Student: A binder has to pay for stripping water from polar groups while fitting its own side chains against nonpolar ones. How does that problem look on this xylan 1,4-beta-xylosidase from Bacillota? The sequence may be just one domain.

Target: MKKKVGKTVYDTAEMTEVKRVAHGVYGDPAGYEEVLYVTESGKYFLYGIGGETSPYPAEKLVSLAKAKAAAWEKENA

Starting nanobody: QLQLVESGGGLVQAGGSMRLSCAASSNIRYMTVGWHRQAPGKQRELVAKIGKERTDYADSVKGRFTISRDNTKNTVYLQMNSLKVEDTAVYYCAAATLLMGEPKWGQGTQVTVSS

A model of the two together, with the target as the first chain:
Amino acid sequence: MKKKVGKTVYDTAEMTEVKRVAHGVYGDPAGYEEVLYVTESGKYFLYGIGGETSPYPAEKLVSLAKAKAAAWEKENA
Amino acid sequence: QLQLVESGGGLVQAGGSMRLSCAASSNIRYMTVGWHRQAPGKQRELVAKIGKERTDYADSVKGRFTISRDNTKNTVYLQMNSLKVEDTAVYYCAAATLLMGEPKWGQGTQVTVSS
Repeated sequence: MKKKVGKTVYDTAEMTEVKRVAHGVYGDPAGYEEVLYVTESGKYFLYGIGGETSPYPAEKLVSLAKAKAAAWEKENA
Repeated sequence: QLQLVESGGGLVQAGGSMRLSCAASSNIRYMTVGWHRQAPGKQRELVAKIGKERTDYADSVKGRFTISRDNTKNTVYLQMNSLKVEDTAVYYCAAATLLMGEPKWGQGTQVTVSS
């Protein structure tokens, strides 16, 4: 997934996957997953995607402060 | 889209009990889910919230209200005991993740406590 932040376009295909969490099973309209990524420069992004009745019926990508990324990792350990 | 539906509100006498339900269209066990209330002429206030490992309560409801979660039903409950007239409000369920720019809110359920 690509996202423009300011003048820079970030692409999850070029990021390192830090952690992936699935909620429900593949094909479930209520199922979804979240993935924490980090760029080579140390910038964090959280990715989400799921079925029609999930919180992410269309894929989402947001940048996270380092502290928020650490908190997310701790809560999903 | 995530959907939240509150139920269980109504009229109850002071000193009574009531249980509110918030049914979600998706798995919410990893979300922060909260109950808020808004009395006439007042601002909406947090009543209780439940996360993965902790619950938090407003001082005005501690010892009387209990928030709980049933992950098999994707439902969060608010058990309200020893109800007082000042607990009269519309109660709203809200759920959020870090990916959501704002919480998703239900439509609310009216709780009216009569003396």

Tutor: The site mixes both chemistries. The target's strands present His23, Tyr32, Leu46 and Val62, its loops offer Ala30, Pro55 and Tyr56, and a helix carries Trp72 and Glu75. The nanobody meets them with its N-terminus and its three binding loops, CDR1 to CDR3. Numbering is sequential along each chain and follows no antibody scheme. None of these binders has been made or assayed; structures and outcomes alike are computed.

Student: Call the best design so far the parent. Rate the binder replacement S26R as positive, negative or null for affinity.

Tutor: Strongly negative, by prediction. In CDR1, Ser26 hydrogen-bonds to the backbone of the target's Ala30. With arginine, no reliable bound arrangement emerges. Its long side chain probably cannot reproduce that close polar contact.

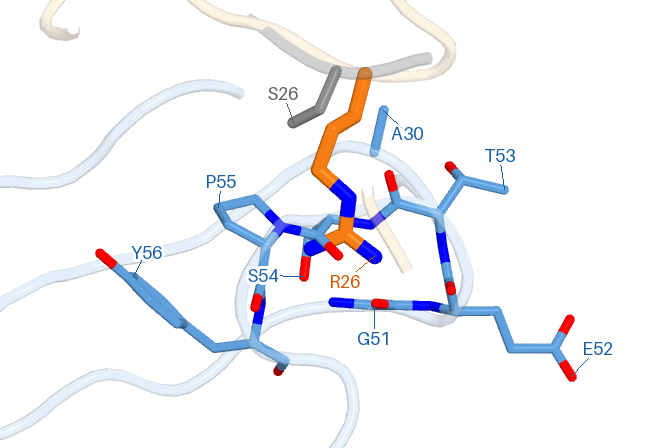
S26R laid onto the parent's pose near target Ala30 and Thr53, with the old side chain gray, the new one orange and target residues blue. Here and below, any dashes link polar atoms that lie close in one sampled model; the description keeps to bonds found in a majority of the models.

Student: Tell me whether S26R together with Y30P improves affinity.

Tutor: No, predicted affinity drops sharply. This mutant also gives up CDR1's Tyr30, which rests against target His23, and its placement is uncertain. Proline might distort the loop, but S26R is so damaging alone that proline's share is unknown.

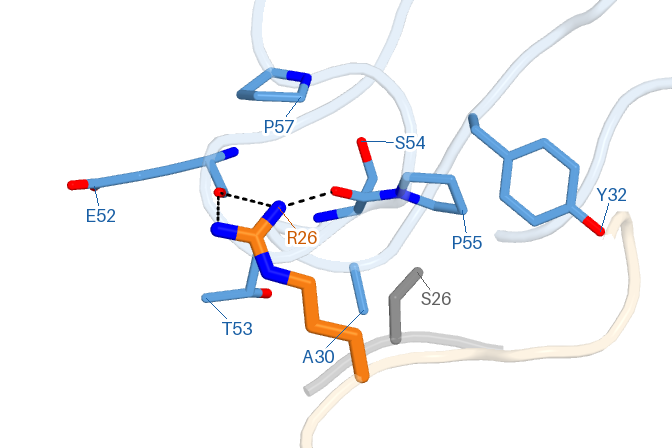
S26R in the double mutant, with target Ala30, Tyr32 and Pro55.

Student: Would M100W disrupt binding?

Tutor: Yes, modelled binding is badly disrupted. Met100 in CDR3 only grazes the target's Pro55, Tyr56 and Lys60, yet the tryptophan mutant finds no convincing fit. Such light contacts hardly explain the loss, though a rigid indole may need more room than flexible methionine.

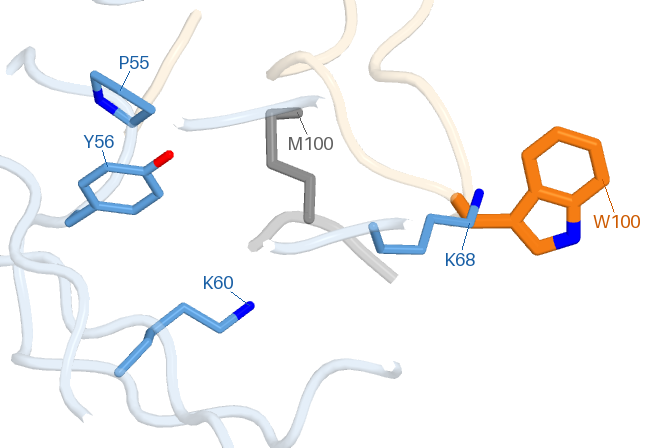
M100W laid onto the parent's pose beside target Pro55, Tyr56 and Lys60.

Student: What's the effect of S26G, in brief?

Tutor: Negative, and heavily so in the prediction. Glycine has no hydroxyl to offer target Ala30, and the complex becomes poorly defined. Since removing the side chain hurts too, bulk cannot be the whole story here. The serine's hydrogen bond probably matters.

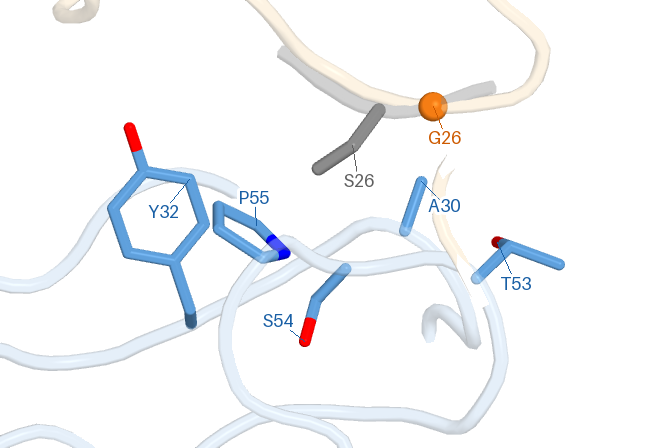
S26G with target Ala30, Tyr32 and Thr53.

Student: Would T97V disrupt binding?

Tutor: Yes, severe disruption is expected. Thr97 in CDR3 hydrogen-bonds to target Tyr56, whereas the valine mutant cannot be placed with confidence. Valine has nearly the same shape, with a methyl in place of the hydroxyl, which points to the lost bond as the cause.

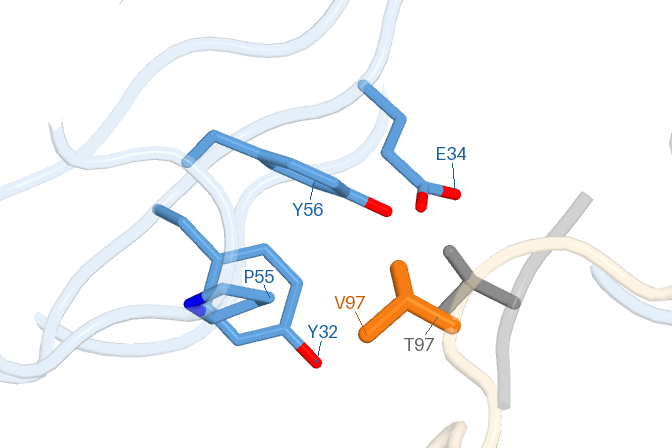
T97V laid onto the parent's pose near target Tyr32, Glu34 and Tyr56.

Student: Comment on whether L98F favours or disfavours binding.

Tutor: It strongly disfavours predicted binding. Leu98 in CDR3 lies against the target's Leu46 and Trp72, between strand and helix. Phenylalanine yields no dependable complex, so being hydrophobic is apparently not enough here.

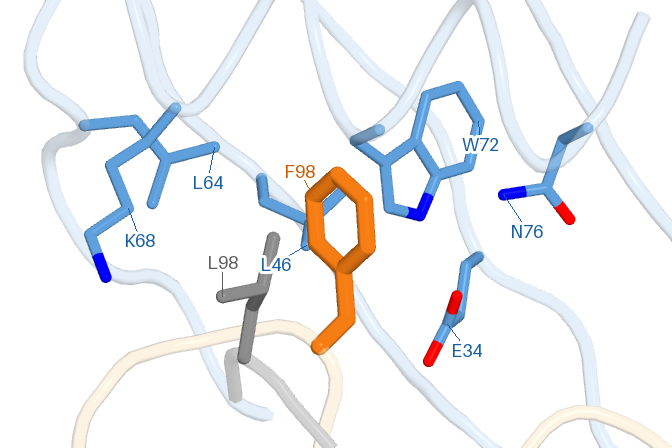
L98F laid onto the parent's pose among target Leu46, Lys68 and Trp72.

Student: Then rate L98V: positive, negative or null?

Tutor: Null, most likely, as computed affinity is about the same. The shorter valine gives up leucine's packing and just brushes target Val62 and Leu64, while binder Leu99 loses touch with target Tyr47. Those contacts seem dispensable in this setting, but nothing is gained and the parent stays.

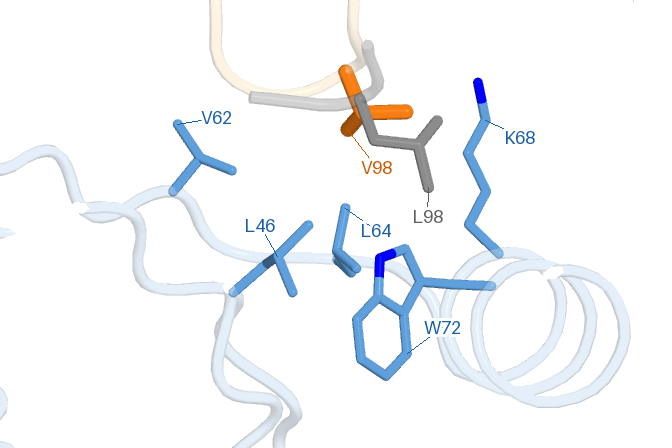
L98V with target Leu46, Val62, Leu64 and Trp72.

Student: Can you tell me whether L99R improves affinity?

Tutor: No, expected affinity falls steeply. Leu99 in CDR3 nestles among the target's Glu34, Leu46, Tyr47, Tyr56, Lys60 and Val62. The arginine mutant has no clear binding mode. Burying a charge among these largely nonpolar surfaces is probably too costly, even with a glutamate nearby.

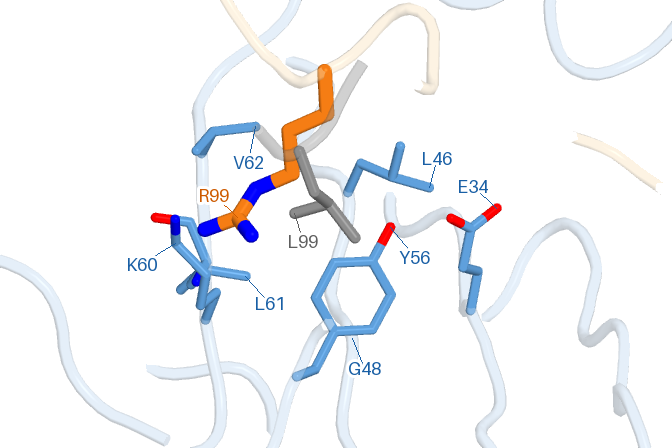
L99R laid onto the parent's pose among target Glu34, Leu46, Tyr56 and Val62.

Student: Does the N27I mutant show enhanced affinity over the parent?

Tutor: Yes, greatly enhanced in the prediction. Asn27 in CDR1 uses its backbone to hydrogen-bond to target Tyr32. Isoleucine keeps that bond and adds packing against target His23, while binder Met100 settles onto target Pro55. The likely benefit is new nonpolar contact with no polar bond sacrificed. This mutant becomes the parent.

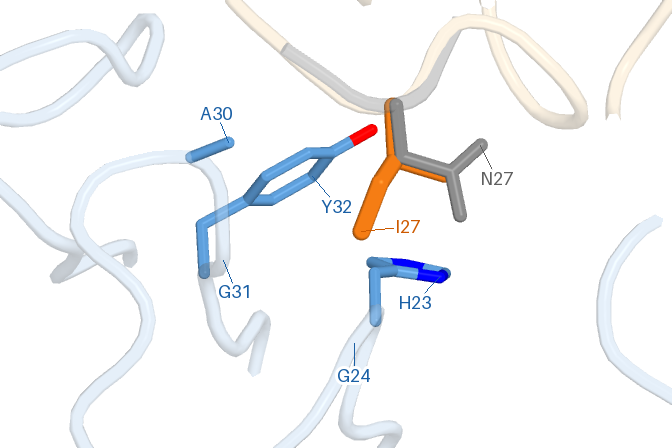
N27I with target His23, Gly24 and Tyr32.

Student: What's the effect of Y30K with L99Y, in brief?

Tutor: Very negative, as modelled. In the parent, Tyr30 leans on target His23, and Leu99 fills the pocket around target Leu46, Tyr56 and Val62. The mutant has no trustworthy placement. Either losing the first ring or crowding the pocket with a new one could be responsible.

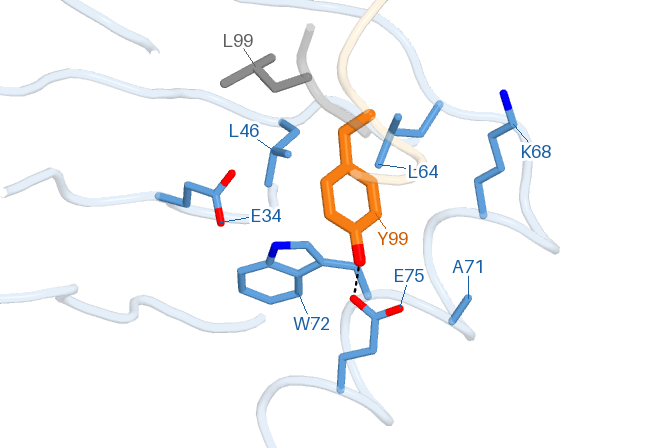
L99Y in the double mutant, with target Leu46, Leu64 and Trp72.

Student: Would S26D disrupt binding?

Tutor: Yes, computed binding is severely disrupted, and no settled complex appears. Aspartate is small and polar, but normally cannot donate a hydrogen bond as serine can. Its charge may also sit poorly against the target backbone at Ala30.

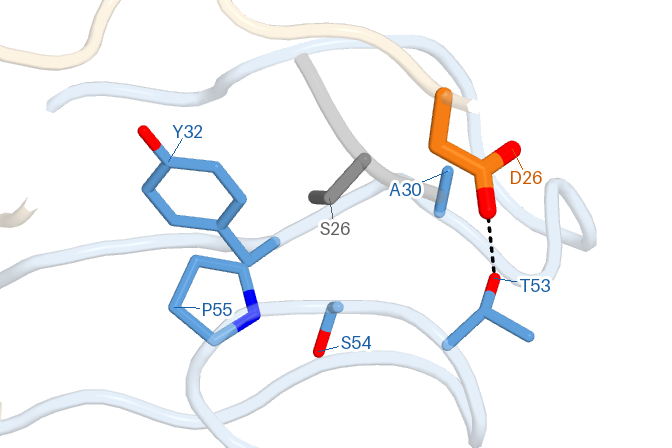
S26D with target Ala30, Tyr32 and Ser54.

Student: Comment on whether I27T with L99F favours binding.

Tutor: The pair strongly disfavours it, by prediction, and leaves the bound geometry unresolved. Threonine offers less nonpolar surface than isoleucine to target His23, and phenylalanine may be too broad for leucine's place by target Leu46 and Tyr56. The two effects cannot be separated.

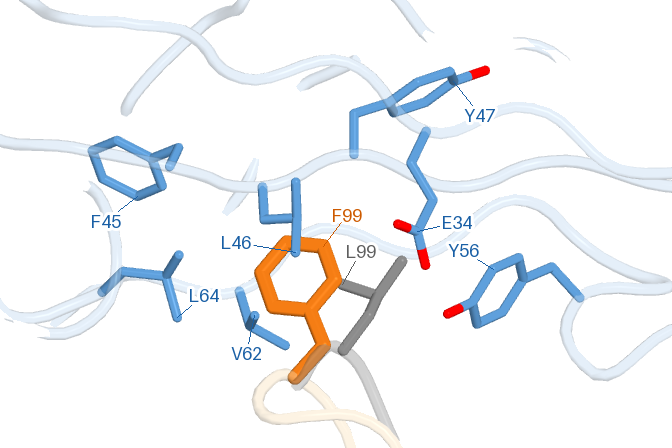
L99F in the double mutant, laid onto the parent's pose near target Leu46, Tyr56 and Val62.

Student: Does the mutant with I27L and L98Y show enhanced affinity over the parent?

Tutor: No, predicted affinity is comparable, so neither replacement is kept. Leu27 retains the backbone bond to target Tyr32 but shifts from His23 to Gly24 and Ala30. Tyr98 leaves target Leu46, stays against Lys68 and Trp72, and reaches Glu75 with a hydrogen bond. Binder Met100 loses its packing with target Pro55. Gains and losses may cancel. A ring can evidently fit at position 98, so size alone does not explain the phenylalanine result.

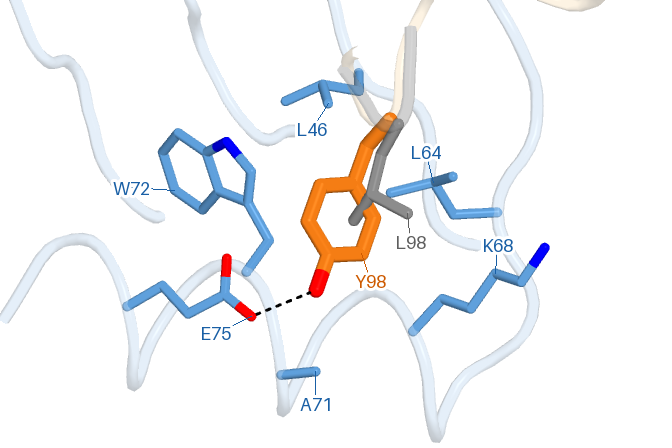
L98Y in the double mutant, with target Lys68, Trp72 and Glu75.

Student: What's the effect of G51R on binding?

Tutor: Positive, according to the prediction. The binder's Gly51 in CDR2 has no lasting contact with the target, while arginine reaches Glu75 on the helix and forms a salt bridge. Binder Leu99 also gains a backbone hydrogen bond to target Lys60. Pairing opposite charges probably drives the gain, and Arg51 joins Ile27 in the parent.

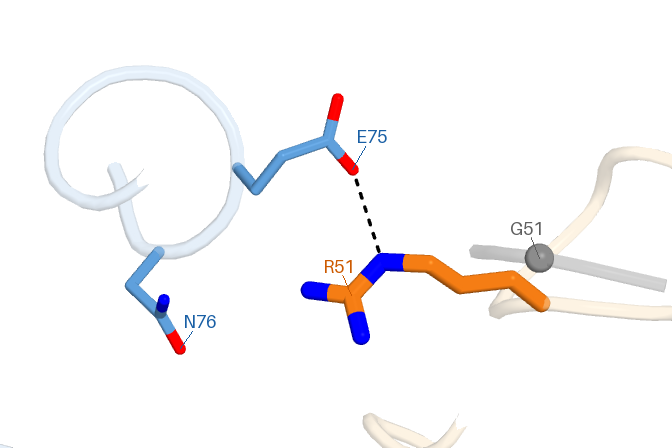
G51R with target Glu75 and Asn76.

Student: Would S26R with I27N disrupt binding?

Tutor: Yes, modelled binding suffers badly, with no credible docking. The pair removes both the hydroxyl that bonds to target Ala30 and the isoleucine that covers target His23. Earlier single comparisons count against each change.

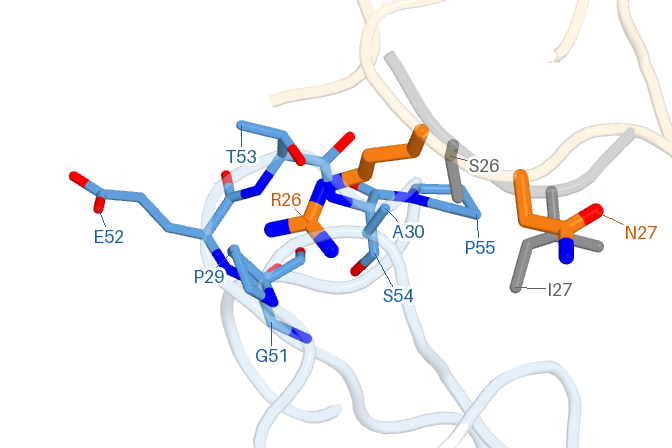
S26R and I27N laid onto the parent's pose near target Pro29, Ala30 and Thr53.

Student: Comment on whether R54K with L99I favours or disfavours binding.

Tutor: It favours predicted binding, and both replacements pass into the parent. In CDR2, Arg54 has a salt bridge to target Glu75, whereas Lys54 makes no stable contact. Ile99 keeps leucine's packing partners and adds target Glu34, but loses the backbone bond to Lys60. Isoleucine's branching may suit the pocket, or lysine may ease competition with binder Arg51 for Glu75. The contacts do not settle it, and neither replacement can take the credit alone.

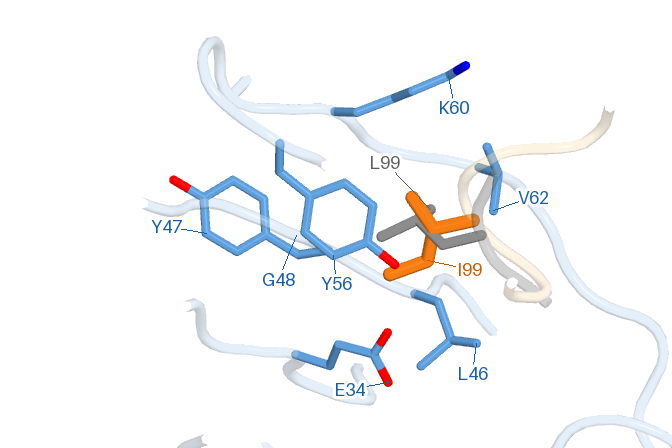
L99I in the double mutant, with target Glu34, Leu46, Tyr56 and Val62.

Student: Rate S26R on this parent as positive, negative or null.

Tutor: Negative, with a large predicted loss. Ser26 still bonds to the backbone of target Ala30, and arginine again leaves the complex ill-defined. The gains elsewhere apparently cannot compensate, so serine stays.

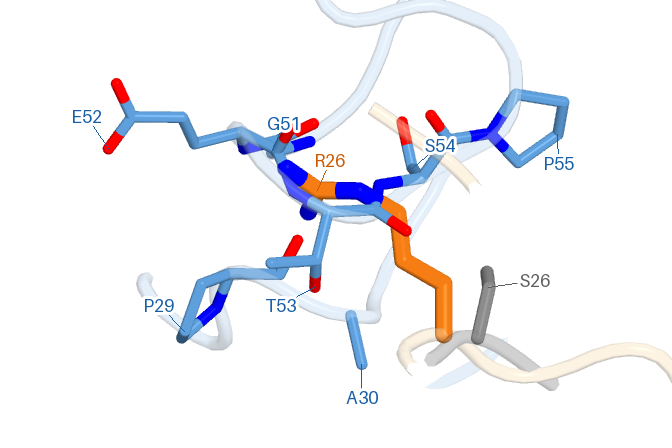
S26R laid onto the parent's pose beside target Ala30, Thr53 and Pro55.

Student: Which design ranks highest overall?

Tutor: The one carrying N27I, G51R, R54K and L99I. It is predicted to bind far better than the start, and its interface is modelled with confidence.

Final sequence: QLQLVESGGGLVQAGGSMRLSCAASSIIRYMTVGWHRQAPGKQRELVAKIRKEKTDYADSVKGRFTISRDNTKNTVYLQMNSLKVEDTAVYYCAAATLIMGEPKWGQGTQVTVSS

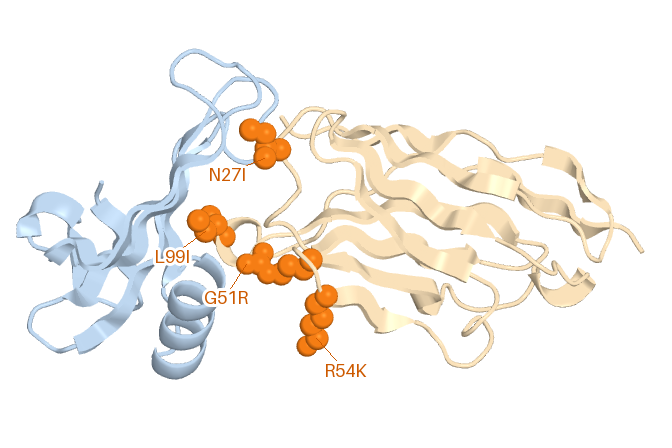
The whole final complex, with the target pale blue, the binder pale orange and the side chains that differ from the start as orange spheres.

Student: What does this target want from a binder?

Tutor: The predictions favour small hydroxyl side chains at two binder positions: Ser26 for the backbone of target Ala30, and Thr97 for target Tyr56. They favour branched aliphatic residues at 27, where isoleucine meets target His23, and at 99, where isoleucine or leucine sits among target Leu46, Tyr56 and Val62. They also favour arginine at 51, paired with target Glu75. Position 98 is more permissive, accepting leucine, valine or, alongside I27L, tyrosine. Backbone bonds from the binder's N-terminus to target Glu52 and Ser54 add to the interface, as does binder Met31 against target Tyr32 and Pro55, though no mutant probes them.

The predictions argue against arginine, glycine or aspartate at 26, valine at 97, phenylalanine at 98, arginine at 99 and tryptophan at 100. Aromatic rings at 99 and replacements of Tyr30 are suspect too, though they appear only in double mutants. Overall, the favoured designs keep the hydroxyl bonds and add packing or charge where a side chain has an unused partner within reach.